# A helical minibinder against a DUF1819 family protein

The target was a DUF1819 family protein from Bacillota.

Target sequence: MKNYSAGFTSAGLFKQEIREVLRLRKKGLSRKEIEQAVLDHNLFQMRSEAGIRDKLQKVFQRINSFDETLLESYIEGTRFEENALILYSYLHSYRLPYEFFREIVLYDYLHHQGLLRKVELDLFFERKESEVEEIARWSPRTKQRLISSMLMFFRECGLLTKVEKEVYRITPLHINQQLKEYAHVHFPLLALLTTLR

Starting binder sequence: SELEKALDKLEKAGMEELAKWVRKQYKEGGNLRDVIRVLLKAIDAIESSSSSSSSESREAIKILQQIAAILVDEEEEEEEQ

In silico complex, binder last:
């Protein structure tokens, strides 16, 4: 079981950064060669070499779960496949977002007319604070940043669509049939968060 | 069927009573949303245990997720008809 981490406050979608790294990997570059190419050509468009190395480490961590099929689907698919794989990588990487998805999002999708209210995210954090000492130790400012970060991530990848103030529609991410069938066998969490397009 | 294959895996993973119950509910036209809820609770129970990082636990979670994904898809198809 993974430790609880507040690291997802700094975890962007990394859509373009992931795409650049996967393109280089598809060309046959090693991890070292990819790092050098990112630095040499400033592929992340950043001023600081230390900042580039830090983001690259996070990108590699995010795609660590990708096999060659998921890599190919990201590069060759539409933005629908891109978004689904980004969400999968986020839920795979971070325990608290994964638990929120499993415990709240999926339940509301099946039982509450597919609507999620922001107060449910607030109450989820309050419950986790009472159950997990690590989470109880985080400052109130950190917890608010985490709540905002999760909500923004789910909205940007397309899982949540705002329909009213603090009310969101839950929309499973649409992917092509080939990827959906593959996910059912090899990546069932990806299959759970998606629907056939 | 893919559901039967996944239920066979669940039995082999040591969750025979859960697999029997899911199979019965499915055959009898039980509420698939309730079945999915039970599967998600089973995942939560495994992940909350002290042995949740074992290879056996990770495999059981994957199988439960697989069954849940199949049933969610079936609920979506029924809704669209």
């Amino acid at each position: 079981m993974k430790n609880y981490s507040a690291g997802f406050t700094s975890a962007g979608l990394f859509k373009q950064e992931i795409r650049e790294v996967l393109r280089l990997r598809k060309k046959g570059l090693s991890r070292k060669e990819i790092e050098q190419a990112v630095l040499d050509h400033n592929l992340f468009q950043m001023r600081s070499e230390a900042g580039i190395r830090d983001k690259l480490q996070k990108v590699f961590q995010r795609i660590n779960s990708f096999d060659e099929t998921l890599l190919e689907s990201y590069i060759e698919g539409t933005r629908f496949e891109e978004n689904a794989l980004i969400l999968y990588s986020y839920l795979h990487s971070y325990r608290l977002p994964y638990e929120f998805f499993r415990e709240i999002v999926l339940y509301d999708y099946l039982h509450h007319q597919g609507l999620l209210r922001k107060v449910e995210l607030d109450l989820f954090f309050e419950r986790k604070e009472s159950e997990v000492e690590e989470i109880a130790r985080w400052s109130p400012r950190t917890k608010q940043r985490l709540i905002s970060s999760m909500l923004m991530f789910f909205r940007e990848c397309g899982l949540l669509t705002k329909v009213e103030k603090e009310v969101y529609r839950i929309t499973p991410l649409h992917i092509n049939q080939q990827l959906k069938e593959y996910a059912h066998v090899h990546f069932p969490l990806l299959a759970l968060l998606t629907t056939l397009r | 069927s893919e559901l039967e294959k996944a239920l066979d895996k669940l039995e082999k993973a040591g969750m025979e009573e859960l697999a029997k119950w899911v199979r019965k509910q499915y055959k009898e036209g039980g509420n698939l949303r309730d079945v999915i809820r039970v599967l998600l609770k089973a995942i939560d129970a495994i992940e909350s245990s002290s042995s949740s990082s074992s290879s056996e636990s990770r495999e059981a979670i994957k199988i439960l997720q697989q069954i849940a994904a199949i049933l969610v898809d079936e609920e979506e198809e029924e809704e669209e008809q």

No laboratory measurement was made: every structure and outcome here came from a predictive model.

## Along binder helices 3 and 4

The first candidate, I43D+I70H+D73W, greatly underperformed the starting binder in silico and yielded no reliable pose. The binder's I43 had rested against target R102, I70 had grazed target H184, and D73 had formed a salt bridge to target K180 and a hydrogen bond to H184. Tryptophan could not supply that charge pairing, although any of the mutations might have been responsible.

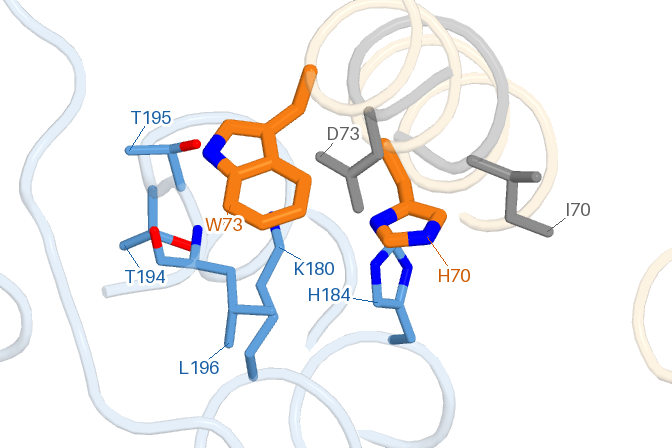
D73W and I70H overlaid on the parent pose near target K180, H184 and T195, with old side chains gray, new ones orange and target residues blue. In every panel, a dashed line is a polar contact in that particular model; the text goes by what most predictions agree on, which may be fewer bonds.

With E76A, predicted affinity decreased, and the model could not place the binder with confidence. In helix 4, E76 had packed against the target's Y109 and hydrogen-bonded to both Y109 and T195. Alanine had neither the reach nor the oxygen atoms to do this, which probably explained the loss.

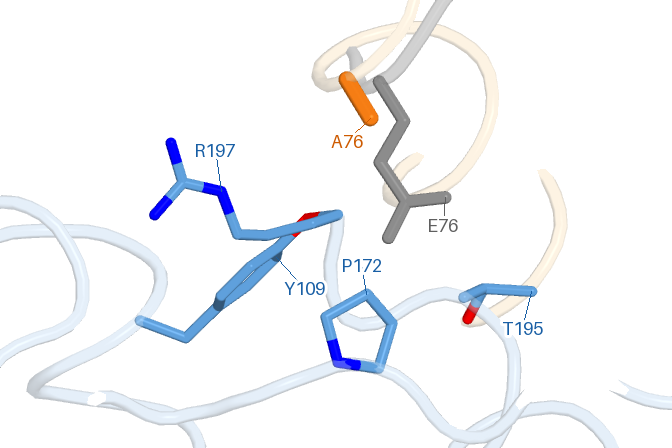
E76A beside target Y109 and T195.

R37W+E47F+S52L sent computed binding sharply down and left the pose uncertain. R37 had lain against target Y107, and the loop residue S52 against target M1. E47 had touched and hydrogen-bonded to target Y98 while forming a salt bridge with R102. Polar side chains all gave way to hydrophobic ones, and their effects could not be separated.

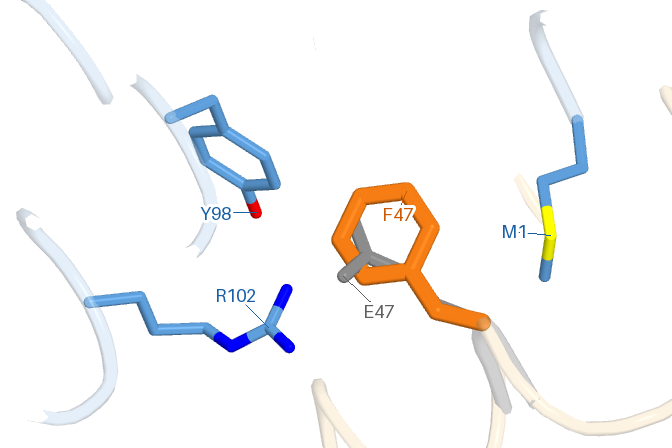
E47F overlaid on the parent pose near target M1, Y98 and R102.

I43M alone caused a large decrease in predicted affinity, with no dependable pose. Methionine preserved the hydrophobic character of this helix 3 position beside target R102, but was longer and more flexible. Isoleucine's compact, branched shape may have mattered, though the contacts did not show why the penalty was so steep.

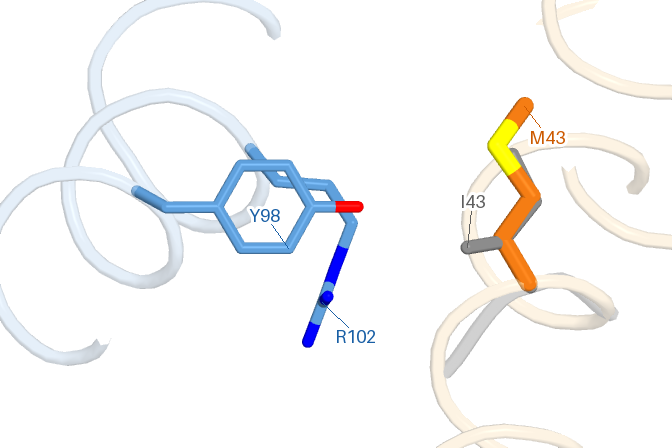
I43M overlaid on the parent pose near target Y98 and R102.

A69V underperformed the parent sequence in silico. The helix 4 alanine had sat against the target's A191 and L192, whereas valine met R102, L106 and L192 in a different binding pose. The rearrangement suggested that the original site had little room for extra methyl groups.

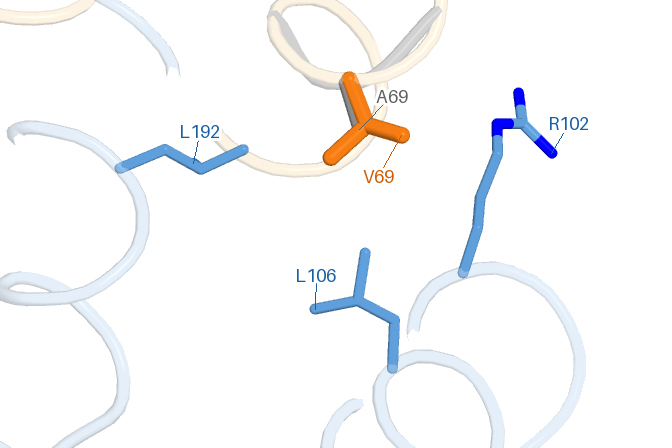
A69V near target R102, L106 and L192, with the old binder overlaid on the new pose.

Computed binding went far down with E47I, and no trustworthy pose emerged. Isoleucine could reproduce neither the hydrogen bond to target Y98 nor the salt bridge to R102. Polarity may have been important at this helix 3 position, at least in the starting binder.

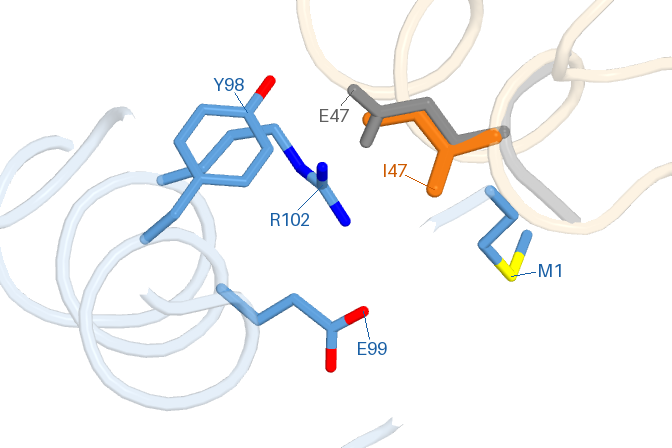
E47I overlaid on the parent pose near target Y98, E99 and R102.

The A69S candidate underperformed by a wide margin in silico, also without a settled pose. Serine added a hydroxyl where alanine had faced the nonpolar target residues A191 and L192, and burying such a group without a partner is generally costly. Together with the valine result, this implied a site suited to something both small and nonpolar.

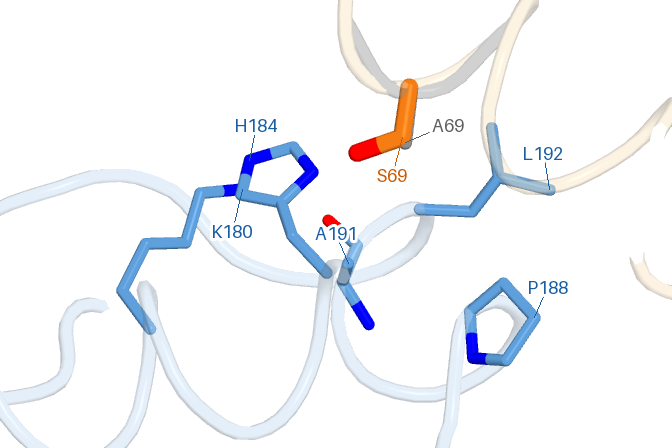
A69S overlaid on the parent pose near target P188, A191 and L192.

## Around target H184 and P188

With E2M, predicted affinity increased. The glutamate in helix 1 had made no lasting contact with the target, but methionine packed against target H184, plausibly extending the interface with a flexible, nonpolar surface. Elsewhere, the binder's E76 gained a backbone hydrogen bond with target R197, E80 packed against that same arginine, and E47 came close to the like-charged target E99. This candidate became the parent sequence.

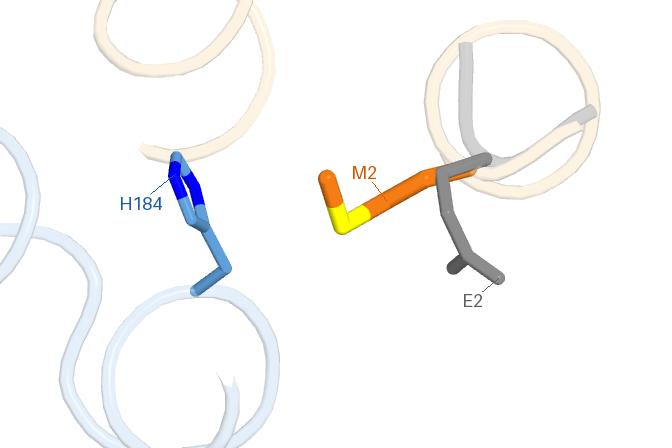
E2M beside target H184.

R33P+Q65T+E77D outperformed the new parent sequence in silico. In helix 3, R33 had packed on target L110 and hydrogen-bonded to its backbone; proline gave up that bond but lay against both L110 and H111. In helix 4, Q65 had hydrogen-bonded to target Y98 and touched P188, while the shorter threonine packed against P188 and L192. D77 only brushed target R197, where E77 had lacked a steady partner.

The binder's L40 also gained contact with target R102, and Q66 with P188, while E47 lost its hold on Y98. Closer nonpolar packing may have outweighed the lost hydrogen bonds, but no single mutation could be credited. All three were carried forward.

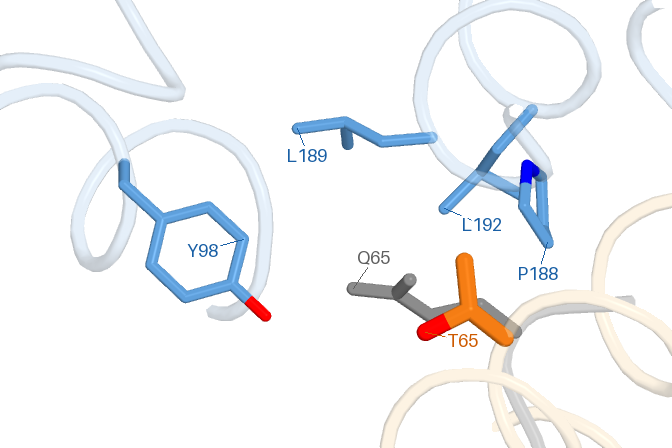
Q65T near target Y98, P188, L189 and L192.

Q66E lowered computed binding severely and left the binder without a convincing placement. This helix 4 glutamine had packed against target H184 and P188 and hydrogen-bonded to the H184 backbone. Glutamate was nearly identical in shape, but charged and unable to donate a hydrogen bond, so the neutral amide appeared to matter.

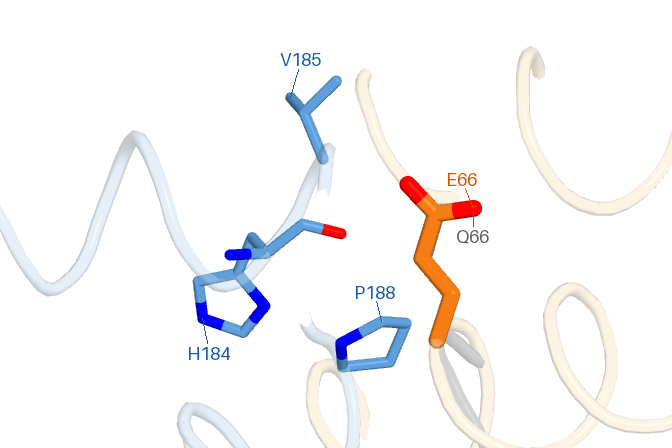
Q66E overlaid on the parent pose near target H184, V185 and P188.

For M2Q+I43M+E76D, predicted affinity decreased greatly and the pose became unreliable. The mutations replaced the methionine on target H184 with a polar residue, altered the contact with R102, and shortened the acidic side chain that had reached Y109 and T195. Since I43M had already been damaging alone, little could be concluded about the other two.

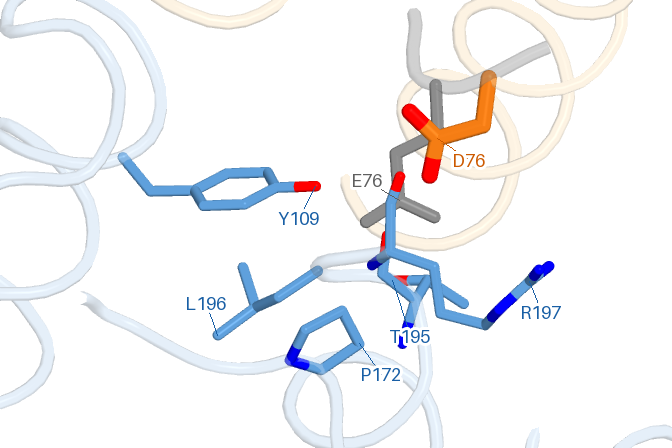
E76D near target Y109, T195 and R197.

K62L fell far short of the parent sequence in silico, giving no credible pose. The helix 4 lysine had packed against target H186 and P188 without a salt bridge. Its slender chain and water-friendly tip may have suited that spot better than branched leucine, but the contacts alone did not explain so large an effect.

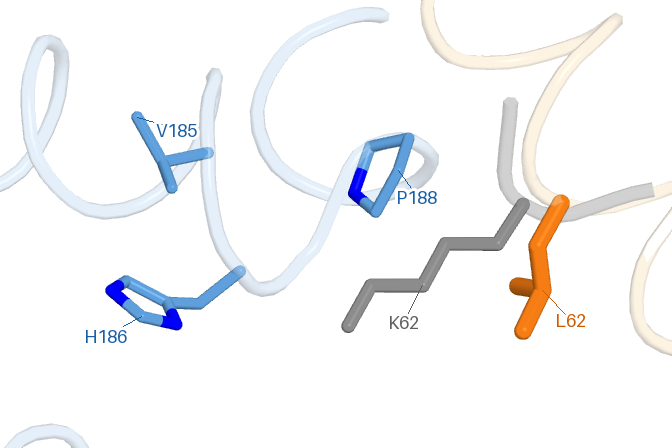
K62L near target V185, H186 and P188.

Computed binding also went steeply down with Q66I, which could not be confidently placed. Isoleucine offered nonpolar surface to target H184 and P188, but no side-chain hydrogen bond to the H184 backbone. Neither a charged nor a hydrophobic replacement had served here, supporting the inference that glutamine's hydrogen bond helped position helix 4.

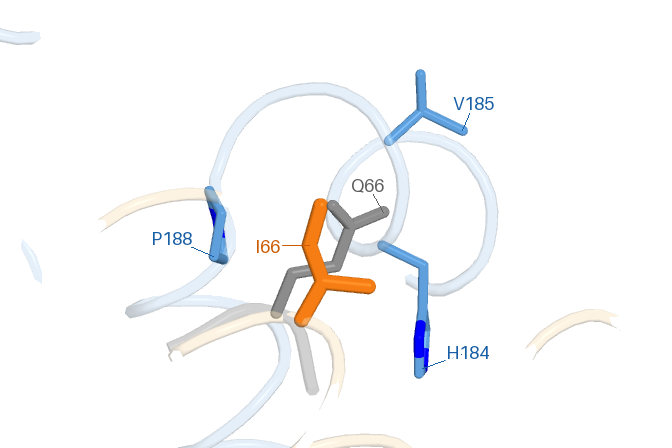
Q66I near target H184, V185 and P188.

## The L106 patch and its surroundings

L40F outperformed the parent sequence in silico. The helix 3 leucine had packed against target R102 and L106; phenylalanine kept those contacts and also reached L192. Its broad ring probably filled the space between these side chains more completely. The binder's P33 gained contact with target Y107, while packing was lost between I43 and target R102, T65 and target L192, and E76 and target Y109. The mutation joined the parent sequence.

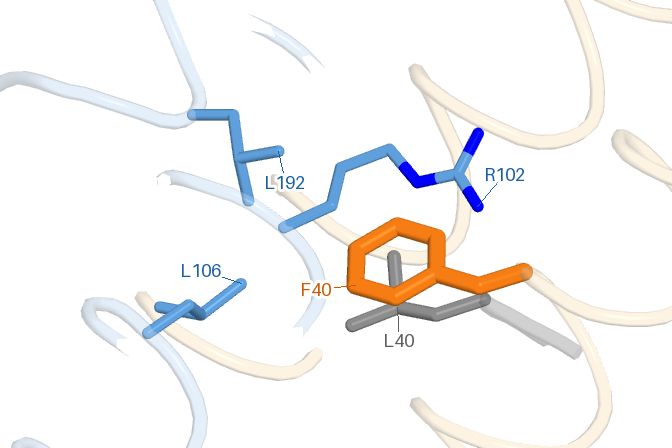
L40F among target R102, L106 and L192.

E47M+S53D+D73E produced a large decrease in predicted affinity. Methionine removed the like-charge pairing with target E99 and packed on R95 and Y98, while loop position 53 still made no stable target contact. E73 retained the salt bridge to target K180 and the hydrogen bond to H184, and also touched T195. However, the binder's E76 lost its hydrogen bond to T195, and P33 its contact with Y107. The longer E73 may have disturbed nearby E76, but the cause was not isolated.

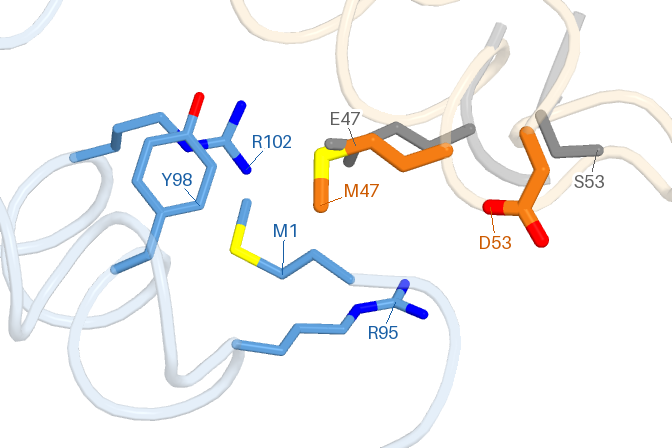
E47M and S53D near target M1, R95, Y98 and R102.

With M2E+P33R+T65I, computed binding went down markedly and the binder adopted a different pose. Restoring glutamate at position 2 removed the packing on target H184. The restored R33 met the target's H186 backbone and P188, whereas proline had lain against Y107, L110 and H111. I65 touched target Y109, T195 and L196 instead of P188 and L189. These exchanges suggested a wholesale reorientation, which could not be assigned to one mutation.

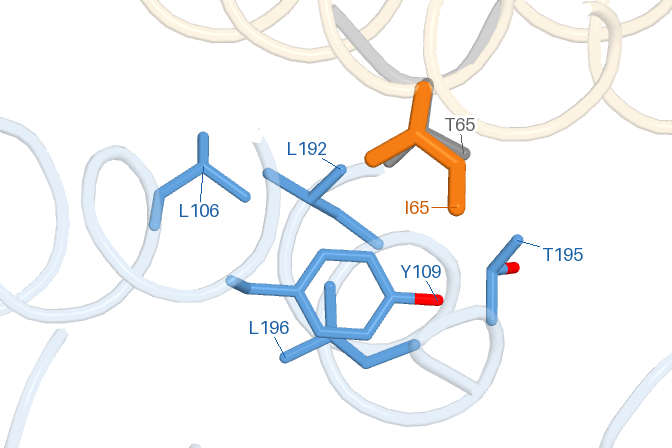
T65I near target Y109, T195 and L196, with the old binder overlaid on the new pose.

## The interface as a whole

The best design was the L40F candidate, carrying E2M+R33P+L40F+Q65T+E77D relative to the start. It far outperformed the starting binder in silico, and its interface was predicted with confidence.

Final binder sequence: SMLEKALDKLEKAGMEELAKWVRKQYKEGGNLPDVIRVLFKAIDAIESSSSSSSSESREAIKILTQIAAILVDEEEDEEEQ

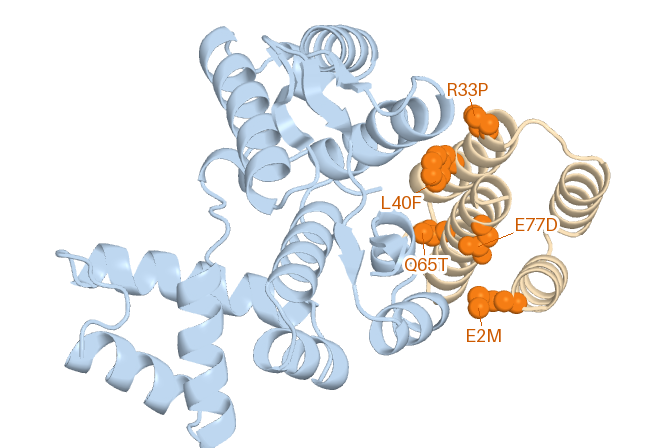
The final complex, with the target pale blue, the binder pale orange and side chains differing from the start shown as orange spheres.

The predictions favored nonpolar packing fitted closely to the available space: aromatic F40 against target R102, L106 and L192, tiny A69 against A191 and L192, and flexible M2 against H184. P33 on target Y107, L110 and H111 and T65 on P188 and L189 belonged to this arrangement, though their individual worth remained unresolved.

The favored design also kept specific polar contacts: the Q66 amide with the target's H184 backbone, the long acidic E76 with Y109 and T195, and salt bridges from D73 to target K180 and D44 to target R102. D73 was only changed alongside other mutations, and D44 was never varied.

The predictions argued against added bulk or polarity at binder position 69, loss of the amide at 66, truncation at 76, and hydrophobic replacements at 47. They also favored retaining I43 and K62, for reasons the contacts left unclear.